The target was dihydroorotate dehydrogenase from Rhodobacterales, possibly a single domain of it: MLIFKILRRPDWDAFRAAGATAGFGIDLVDGFIHFSTAAQVAETAARHFATQSDLVLLALQADALGADLKWEPSRGNALFPHLYRPMTLSDVLWDKSLPLGLSGHIFPEGLW

The starting design was a 64-residue minibinder: QSEEERKRIRKLFRELAKFNIKIAKELRKKAKKKGLDVSFSFNAMLKGNEVYFVVFLKITPLNQ

Folding the sequences together gives this model.
Amino acid sequence: MLIFKILRRPDWDAFRAAGATAGFGIDLVDGFIHFSTAAQVAETAARHFATQSDLVLLALQADALGADLKWEPSRGNALFPHLYRPMTLSDVLWDKSLPLGLSGHIFPEGLW
Amino acid sequence: QSEEERKRIRKLFRELAKFNIKIAKELRKKAKKKGLDVSFSFNAMLKGNEVYFVVFLKITPLNQ
């Protein structure tokens, strides 16, 4: 099952340069890295990245992340994937640009 | 090396992150009144035994 992280390009560039990250923004407050499922990611973009361009979508394979990935209630009592360790570049399956279109961000086909 | 030191560093980054979230909210409010958008992000990067707290600030005109 794929899970997703939306990053601003400068954050992605810094992560690529360092090789590992403890997280971005609110991740550092909460003590785990927030991800979204395919069903959740469009709302994440609309809530937290509205009108922003130059975004990157990261995909990770949830079952490859091990026991540190936990599914916990969050927005609307839905279960969201939370990673309780640093993310490394080897955790990332692929990265793709997430462009801003007229009706919001344009996601790659076949996220499911 | 020591777990106590790692815990202290994580606590420091948590407090820095909380502070930066407050600043970002206030900065966005002030910038919007002047017709500007502010994209504010921060992260903690790990390289060897070093930890970097990185802040990016991007300022652009609001789309009309």
């Amino acid at each position: 099952m794929l899970i997703f992280k939306i990053l601003r390009r400068p954050d992605w560039d810094a992560f690529r340069a360092a090789g590992a990250t403890a997280g971005f923004g609110i991740d550092l407050v909460d003590g785990f890295i927030h991800f979204s499922t395919a069903a959740q990611v469009a709302e994440t973009a609309a809530r937290h990245f509205a009108t922003q361009s130059d975004l990157v979508l990261l995909a990770l394979q949830a079952d490859a992340l091990g026991a540190d990935l936990k599914w916990e209630p969050s927005r609307g009592n839905a279960l969201f994937p939370h990673l309780y360790r640093p993310m490394t570049l080897s955790d990332v399956l692929w990265d793709k640009s997430l462009p801003l279109g007229l009706s919001g961000h344009i996601f790659p086909e076949g996220l499911w | 090396q020591s777990e106590e030191e790692r815990k202290r560093i994580r606590k420091l980054f948590r407090e820095l992150a909380k502070f930066n979230i407050k600043i970002a909210k206030e900065l966005r409010k002030k910038a919007k009144k002047k017709g500007l958008d502010v994209s504010f992000s921060f992260n903690a990067m790990l390289k060897g035994n070093e930890v970097y707290f990185v802040v990016f600030l991007k300022i652009t005109p609001l789309n009309q």

The binder's first strand paired with the target backbone between Ala20 and Gly25. Its helix rested on target Leu28 and Val29, and its second strand reached the target helix bearing Pro10, Asp11 and Ala14. All structures and binding effects were computed, and none was tested experimentally.

## Variant 1: positions 14, 44 and 58

Three binder replacements came together: Arg14 to Trp, Ala44 to Tyr and Lys58 to Arg. Arg14 had hydrogen-bonded to the backbone of target Val29, Ala44 had paired with the target strand and touched Leu28, and Lys58 had no lasting contact.

Carrying these, the binder was predicted to attach far less firmly than the starting design, which remained the baseline. No reliable binding arrangement emerged. Tyrosine may have crowded the paired strands, though its effect was not isolated.

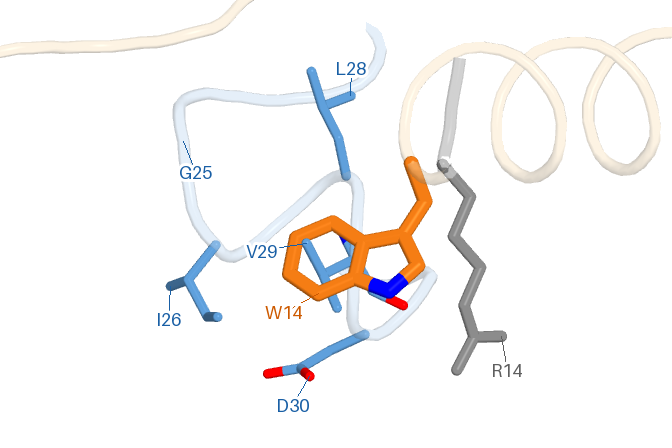
Arg14 (old side chain, gray) to Trp (new, orange), overlaid on the earlier pose near target Leu28 and Val29 (blue). Dashes in these pictures mark polar contacts in a single prediction; the text counts only contacts that most of the models share.

## Variant 2: position 43

Binder Asn43, which hydrogen-bonded to target Asp11 and lay against Phe24, was changed to Gln. This variant was predicted to bind much worse. It found no convincing placement, so contacts could not explain why a longer amide fared poorly in this background.

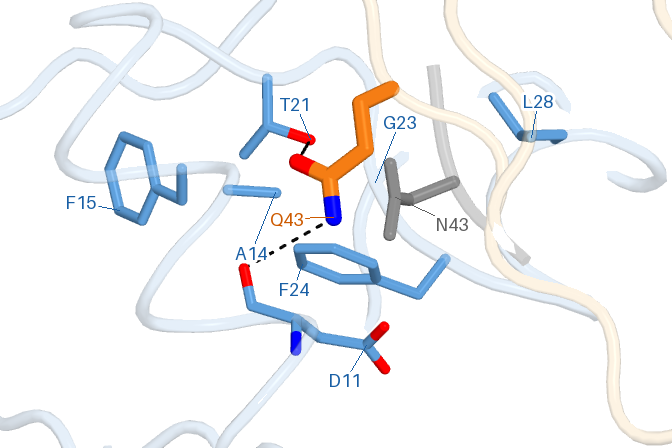
Asn43 to Gln beside target Asp11, Thr21 and Phe24.

## Variant 3: positions 39, 41 and 43

The replacements were Ser39 to Arg, Ser41 to Gln and Asn43 to His. Ser39 had grazed target Arg8, while the others hydrogen-bonded to target Asp11.

With these made, the binder was expected to bind far worse. Its position was uncertain; repulsion from Arg8 or disturbed bonding to Asp11 may have contributed.

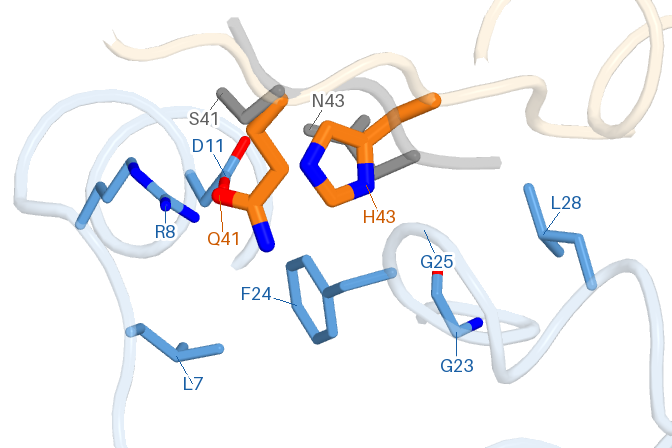
Asn43 to His and Ser41 to Gln, overlaid on the earlier pose near target Arg8, Asp11 and Phe24.

## Variant 4: position 34

Lys34, a binder helix residue without a steady target partner, was changed to Tyr. This left the predicted hold about as it was, and the baseline stood. Tyrosine also stayed clear of the target, which probably explained the indifference.

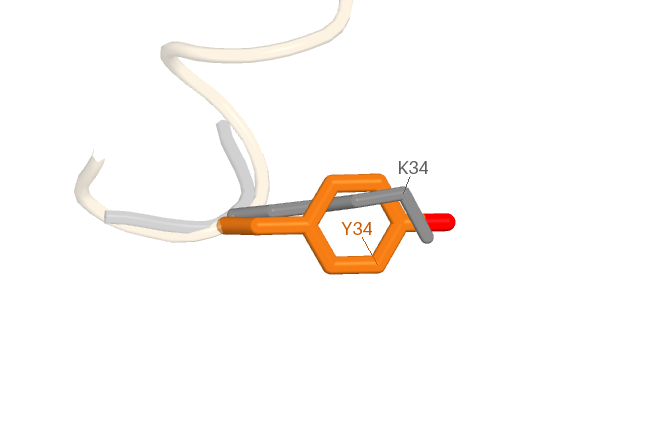
Lys34 to Tyr, with the old binder overlaid on the new pose and no target residue nearby.

## Variant 5: positions 46, 56 and 58

This variant combined Leu46 to Phe, Phe56 to Leu and Lys58 to Arg. Leu46 had touched target Ala20, Thr21 and Pro86, Phe56 had covered Pro10 and Ala14, and Lys58 was unengaged.

The computed effect was a looser hold. Binder Phe46 and Phe13 gained contact with target Ala22, but Leu56 no longer reached Ala14. Poorer coverage of the target helix may have outweighed the gains.

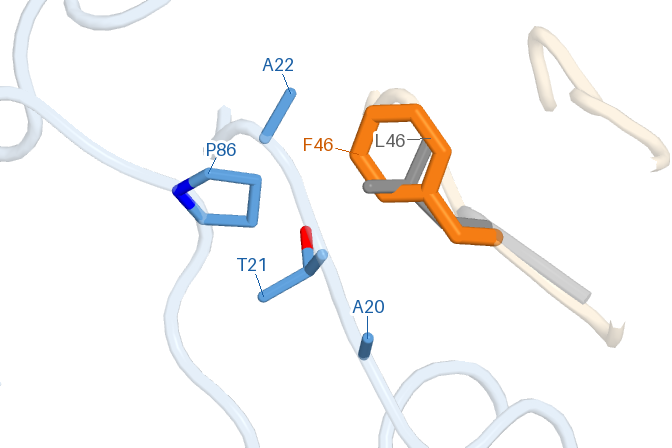
Leu46 to Phe among target Ala20, Thr21, Ala22 and Pro86.

## Variant 6: position 45

Binder Met45, nestled among target Ala14, Phe15, Ala18, Thr21 and Phe24, was changed to Trp. Carrying tryptophan, the binder was predicted to attach far less firmly. No dependable complex resulted, plausibly because the rigid indole was too large for this hollow.

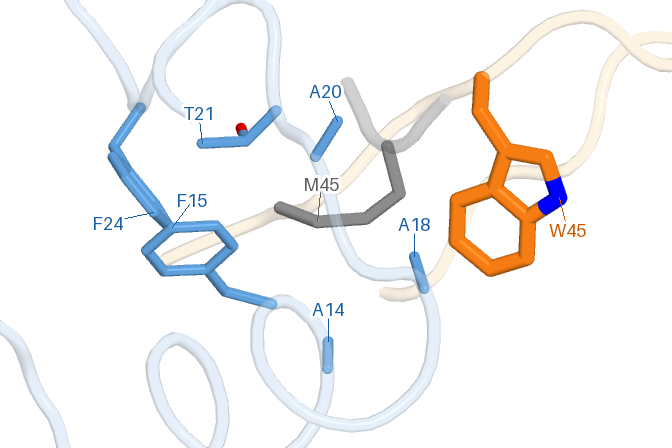
Met45 to Trp, overlaid on the earlier pose near target Phe15, Ala18 and Phe24.

## Variant 7: positions 39, 43 and 51

The replacements were Ser39 to Asp, Asn43 to Gln and Val51 to Ala. Ser39 had brushed target Arg8, Asn43 had engaged Asp11 and Phe24, and Val51 had no regular partner.

This variant was predicted to bind far better, and all three replacements entered the baseline. Asp39 formed a salt bridge with target Arg8 and a hydrogen bond to Gln52. Gln43 bonded to target Thr21 and to both the side chain and backbone of Asp11, while binder Met45 lost touch with Phe15 and Phe24. Since Gln43 alone had fared badly, the salt bridge may have anchored the strand where glutamine could be useful, though a role for Ala51 was not excluded.

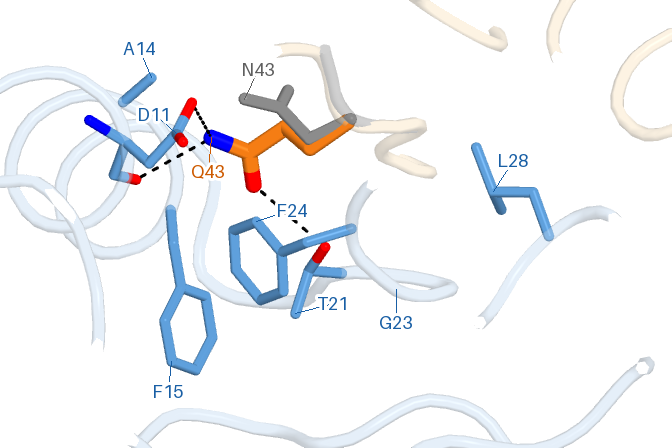
Asn43 to Gln with target Asp11, Thr21 and Phe24.

## Variant 8: positions 41, 42 and 43

Three neighbors changed: Ser41 to Glu, Phe42 to Tyr and Gln43 to Phe. Ser41 and Gln43 had hydrogen-bonded to target Asp11, and Phe42 had rested on Gly25 and Leu28.

With these made, the binder was expected to bind far worse. Tyr42 kept the old contacts, but Glu41 took over the salt bridge to target Arg8 from Asp39 and sat close to Asp11. That like-charge approach, together with the loss of glutamine's hydrogen bonds, was a likely cause.

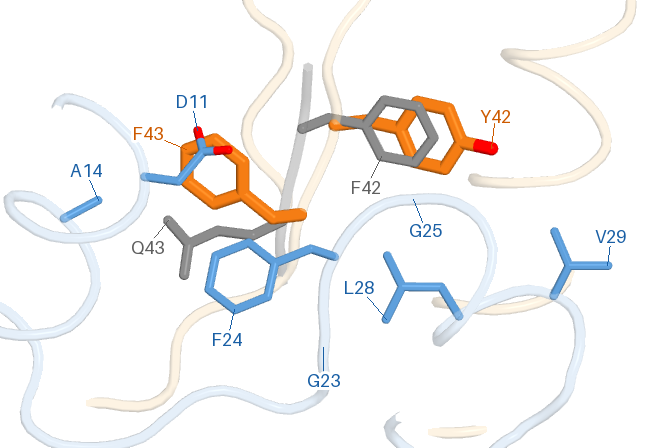
Gln43 to Phe and Phe42 to Tyr near target Asp11, Phe24, Gly25 and Leu28.

## Variant 9: position 56

Binder Phe56, lying over target Pro10, Asp11 and Ala14, was changed to Lys. This left the predicted hold much looser than the baseline's. Lysine gained a salt bridge with Asp11 and a hydrogen bond to the Pro10 backbone, but binder Ser41 lost its bond to Asp11, and Gln43 its bond to Thr21. The new charge apparently disrupted an existing network while sacrificing nonpolar cover.

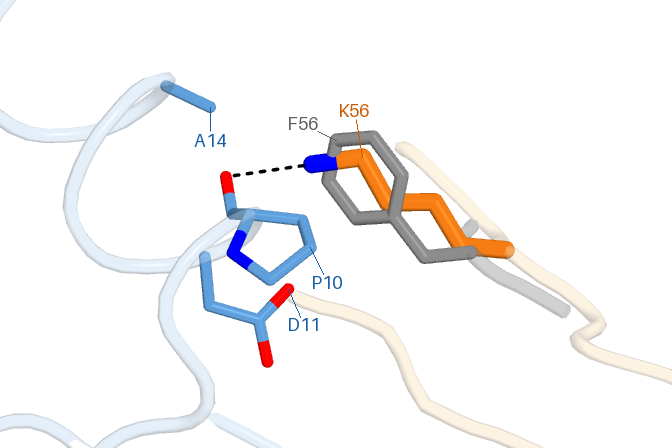
Phe56 to Lys beside target Pro10, Asp11 and Ala14.

## Variant 10: positions 42, 43 and 46

The replacements were Phe42 to His, Gln43 to Pro and Leu46 to Phe. Phe42 had covered target Gly25 and Leu28, Gln43 had bonded to Asp11 and Thr21, and Leu46 now only skimmed Ala18, Ala20 and Pro86.

The computed effect was a far looser hold. Phe46 engaged target Ala20, Ala22 and Pro86, but His42 kept only its backbone bond and Pro43 made no hydrogen bonds to the target. Proline, lacking an amide hydrogen, probably also strained the sheet.

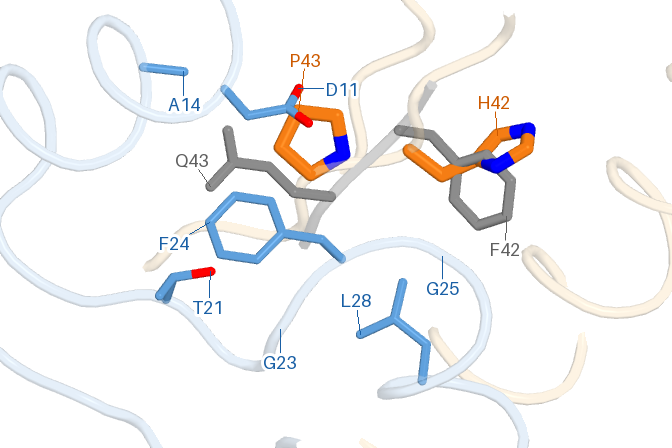
Gln43 to Pro and Phe42 to His near target Asp11, Phe24 and Gly25.

## Variant 11: position 39

Binder Asp39, partner to target Arg8 and Gln52, was changed to Pro. Carrying proline, the binder was predicted to attach far less firmly, and it had no trustworthy placement. This fitted an anchoring role for the salt bridge, although backbone distortion could also have been responsible.

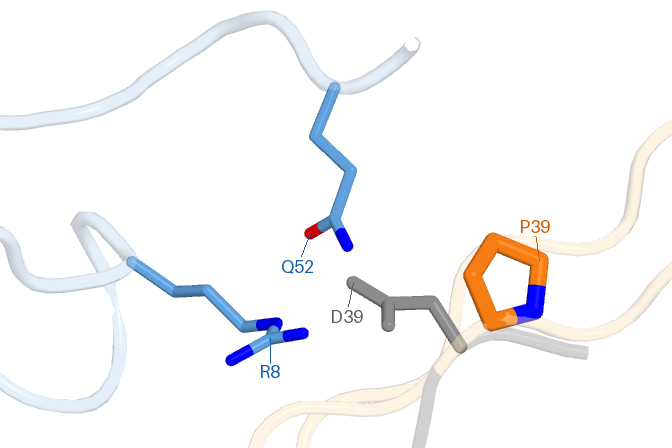
Asp39 to Pro, overlaid on the earlier pose near target Arg8 and Gln52.

## Variant 12: position 45

Binder Met45, now touching target Ala14, Ala18 and Thr21, was changed to Val. This variant was predicted to bind better and became the baseline. Valine touched only Ala18, so added contact was not the explanation. Its compact, beta-branched side chain may have steadied the strand and fitted more easily.

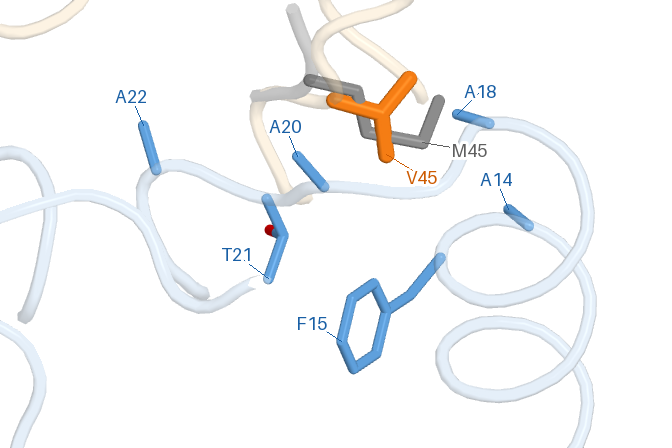
Met45 to Val beside target Ala14, Ala18 and Thr21.

## Variant 13: position 42

Binder Phe42, resting on target Gly25 and Leu28, was changed to Tyr. With this made, the binder was expected to bind worse. The contacts were unchanged and offered no explanation; partly burying a hydroxyl was one possible cost.

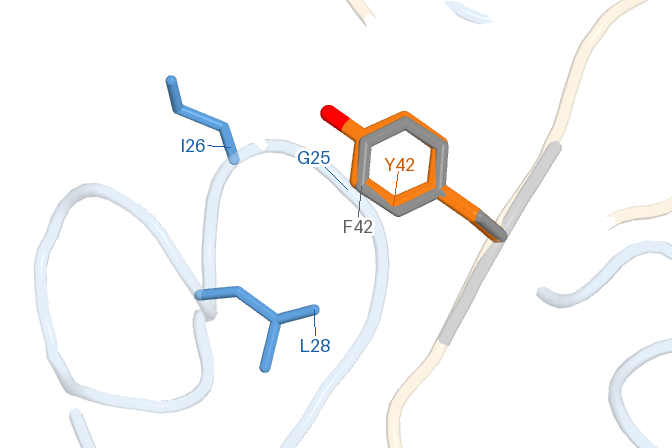
Phe42 to Tyr beside target Gly25, Ile26 and Leu28.

## Variant 14: positions 5, 13 and 19

The binder helix received Glu5 to Asp, Phe13 to Leu and Phe19 to Leu. Phe13 had grazed target Leu28, and the others had no persistent contact.

These left the predicted hold tighter, and all three joined the baseline. The contacts did not account for the gain: none was added, and a few lapsed, including the bond from binder Gln43 to the side chain of target Asp11.

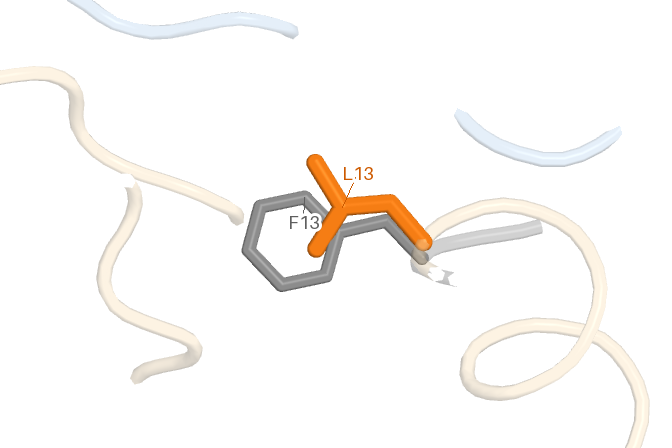
Phe13 to Leu, with no target residue close enough to be drawn.

## Variant 15: positions 41, 46 and 53

The replacements were Ser41 to Lys, Leu46 to Phe and Phe53 to Val. Ser41 had contacted target Arg8 and Asp11, Leu46 had met Ala20 and Pro86, and Phe53 had brushed Leu28.

The computed effect was a much looser hold, with no well-defined complex. Lysine may have repelled Arg8, but the three effects could not be separated.

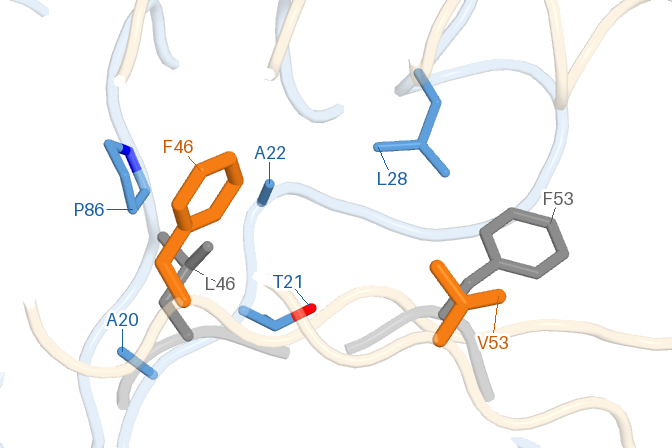
Leu46 to Phe and Phe53 to Val, overlaid on the earlier pose near target Ala20, Leu28 and Pro86.

## Variant 16: position 39

Binder Asp39, salt-bridged to target Arg8, was changed to Glu. Carrying glutamate, the binder was predicted to attach with about equal firmness, and the baseline kept aspartate. Glu39 preserved the bridge and touched target Gln52, suggesting that charge mattered more than length.

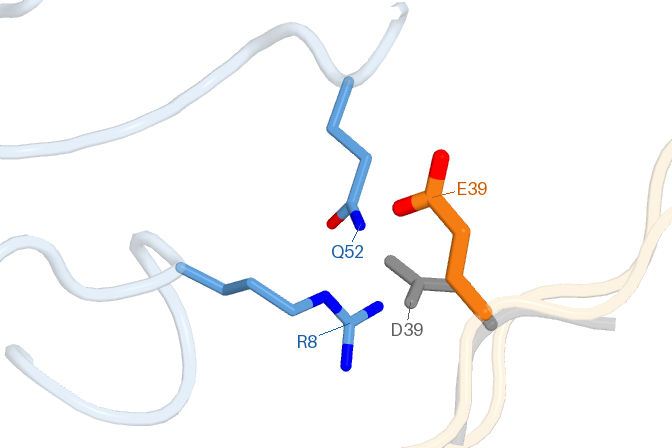
Asp39 to Glu beside target Arg8 and Gln52.

## What the predictions favored

The best design was variant 14, predicted to bind far better than the start: QSEEDRKRIRKLLRELAKLNIKIAKELRKKAKKKGLDVDFSFQAVLKGNEAYFVVFLKITPLNQ

It carried Glu5 to Asp, Phe13 to Leu, Phe19 to Leu, Ser39 to Asp, Asn43 to Gln, Met45 to Val and Val51 to Ala.

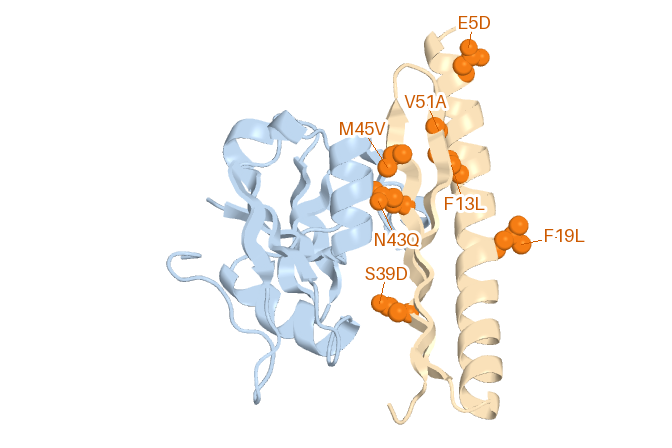
The final complex, with the target pale blue, the binder pale orange and side chains differing from the start as orange spheres.

The predictions favored a binder strand paired through positions 42, 44 and 46 with the target backbone from Ala20 to Gly25. Its polar side chains worked as a set: an acid at 39 facing target Arg8, a small serine at 41 bonding to Asp11 and, in that company, glutamine at 43 spanning Asp11 and Thr21. Nonpolar contacts completed the fit, with binder Phe42 and Ala44 on target Leu28, compact Val45 on Ala18, Leu46 on Pro86, Phe56 on Pro10, and the helix over Leu28 and Val29.

The predictions disfavored proline at binder position 39, a ring hydroxyl at 42, great bulk at 45 and lysine at 56. Charged residues at 41, proline at 43, tyrosine at 44 and phenylalanine at 46 appeared only in losing combinations, so they remained suspects. New salt bridges were not favored when they came at the expense of existing bonds around target Arg8 and Asp11.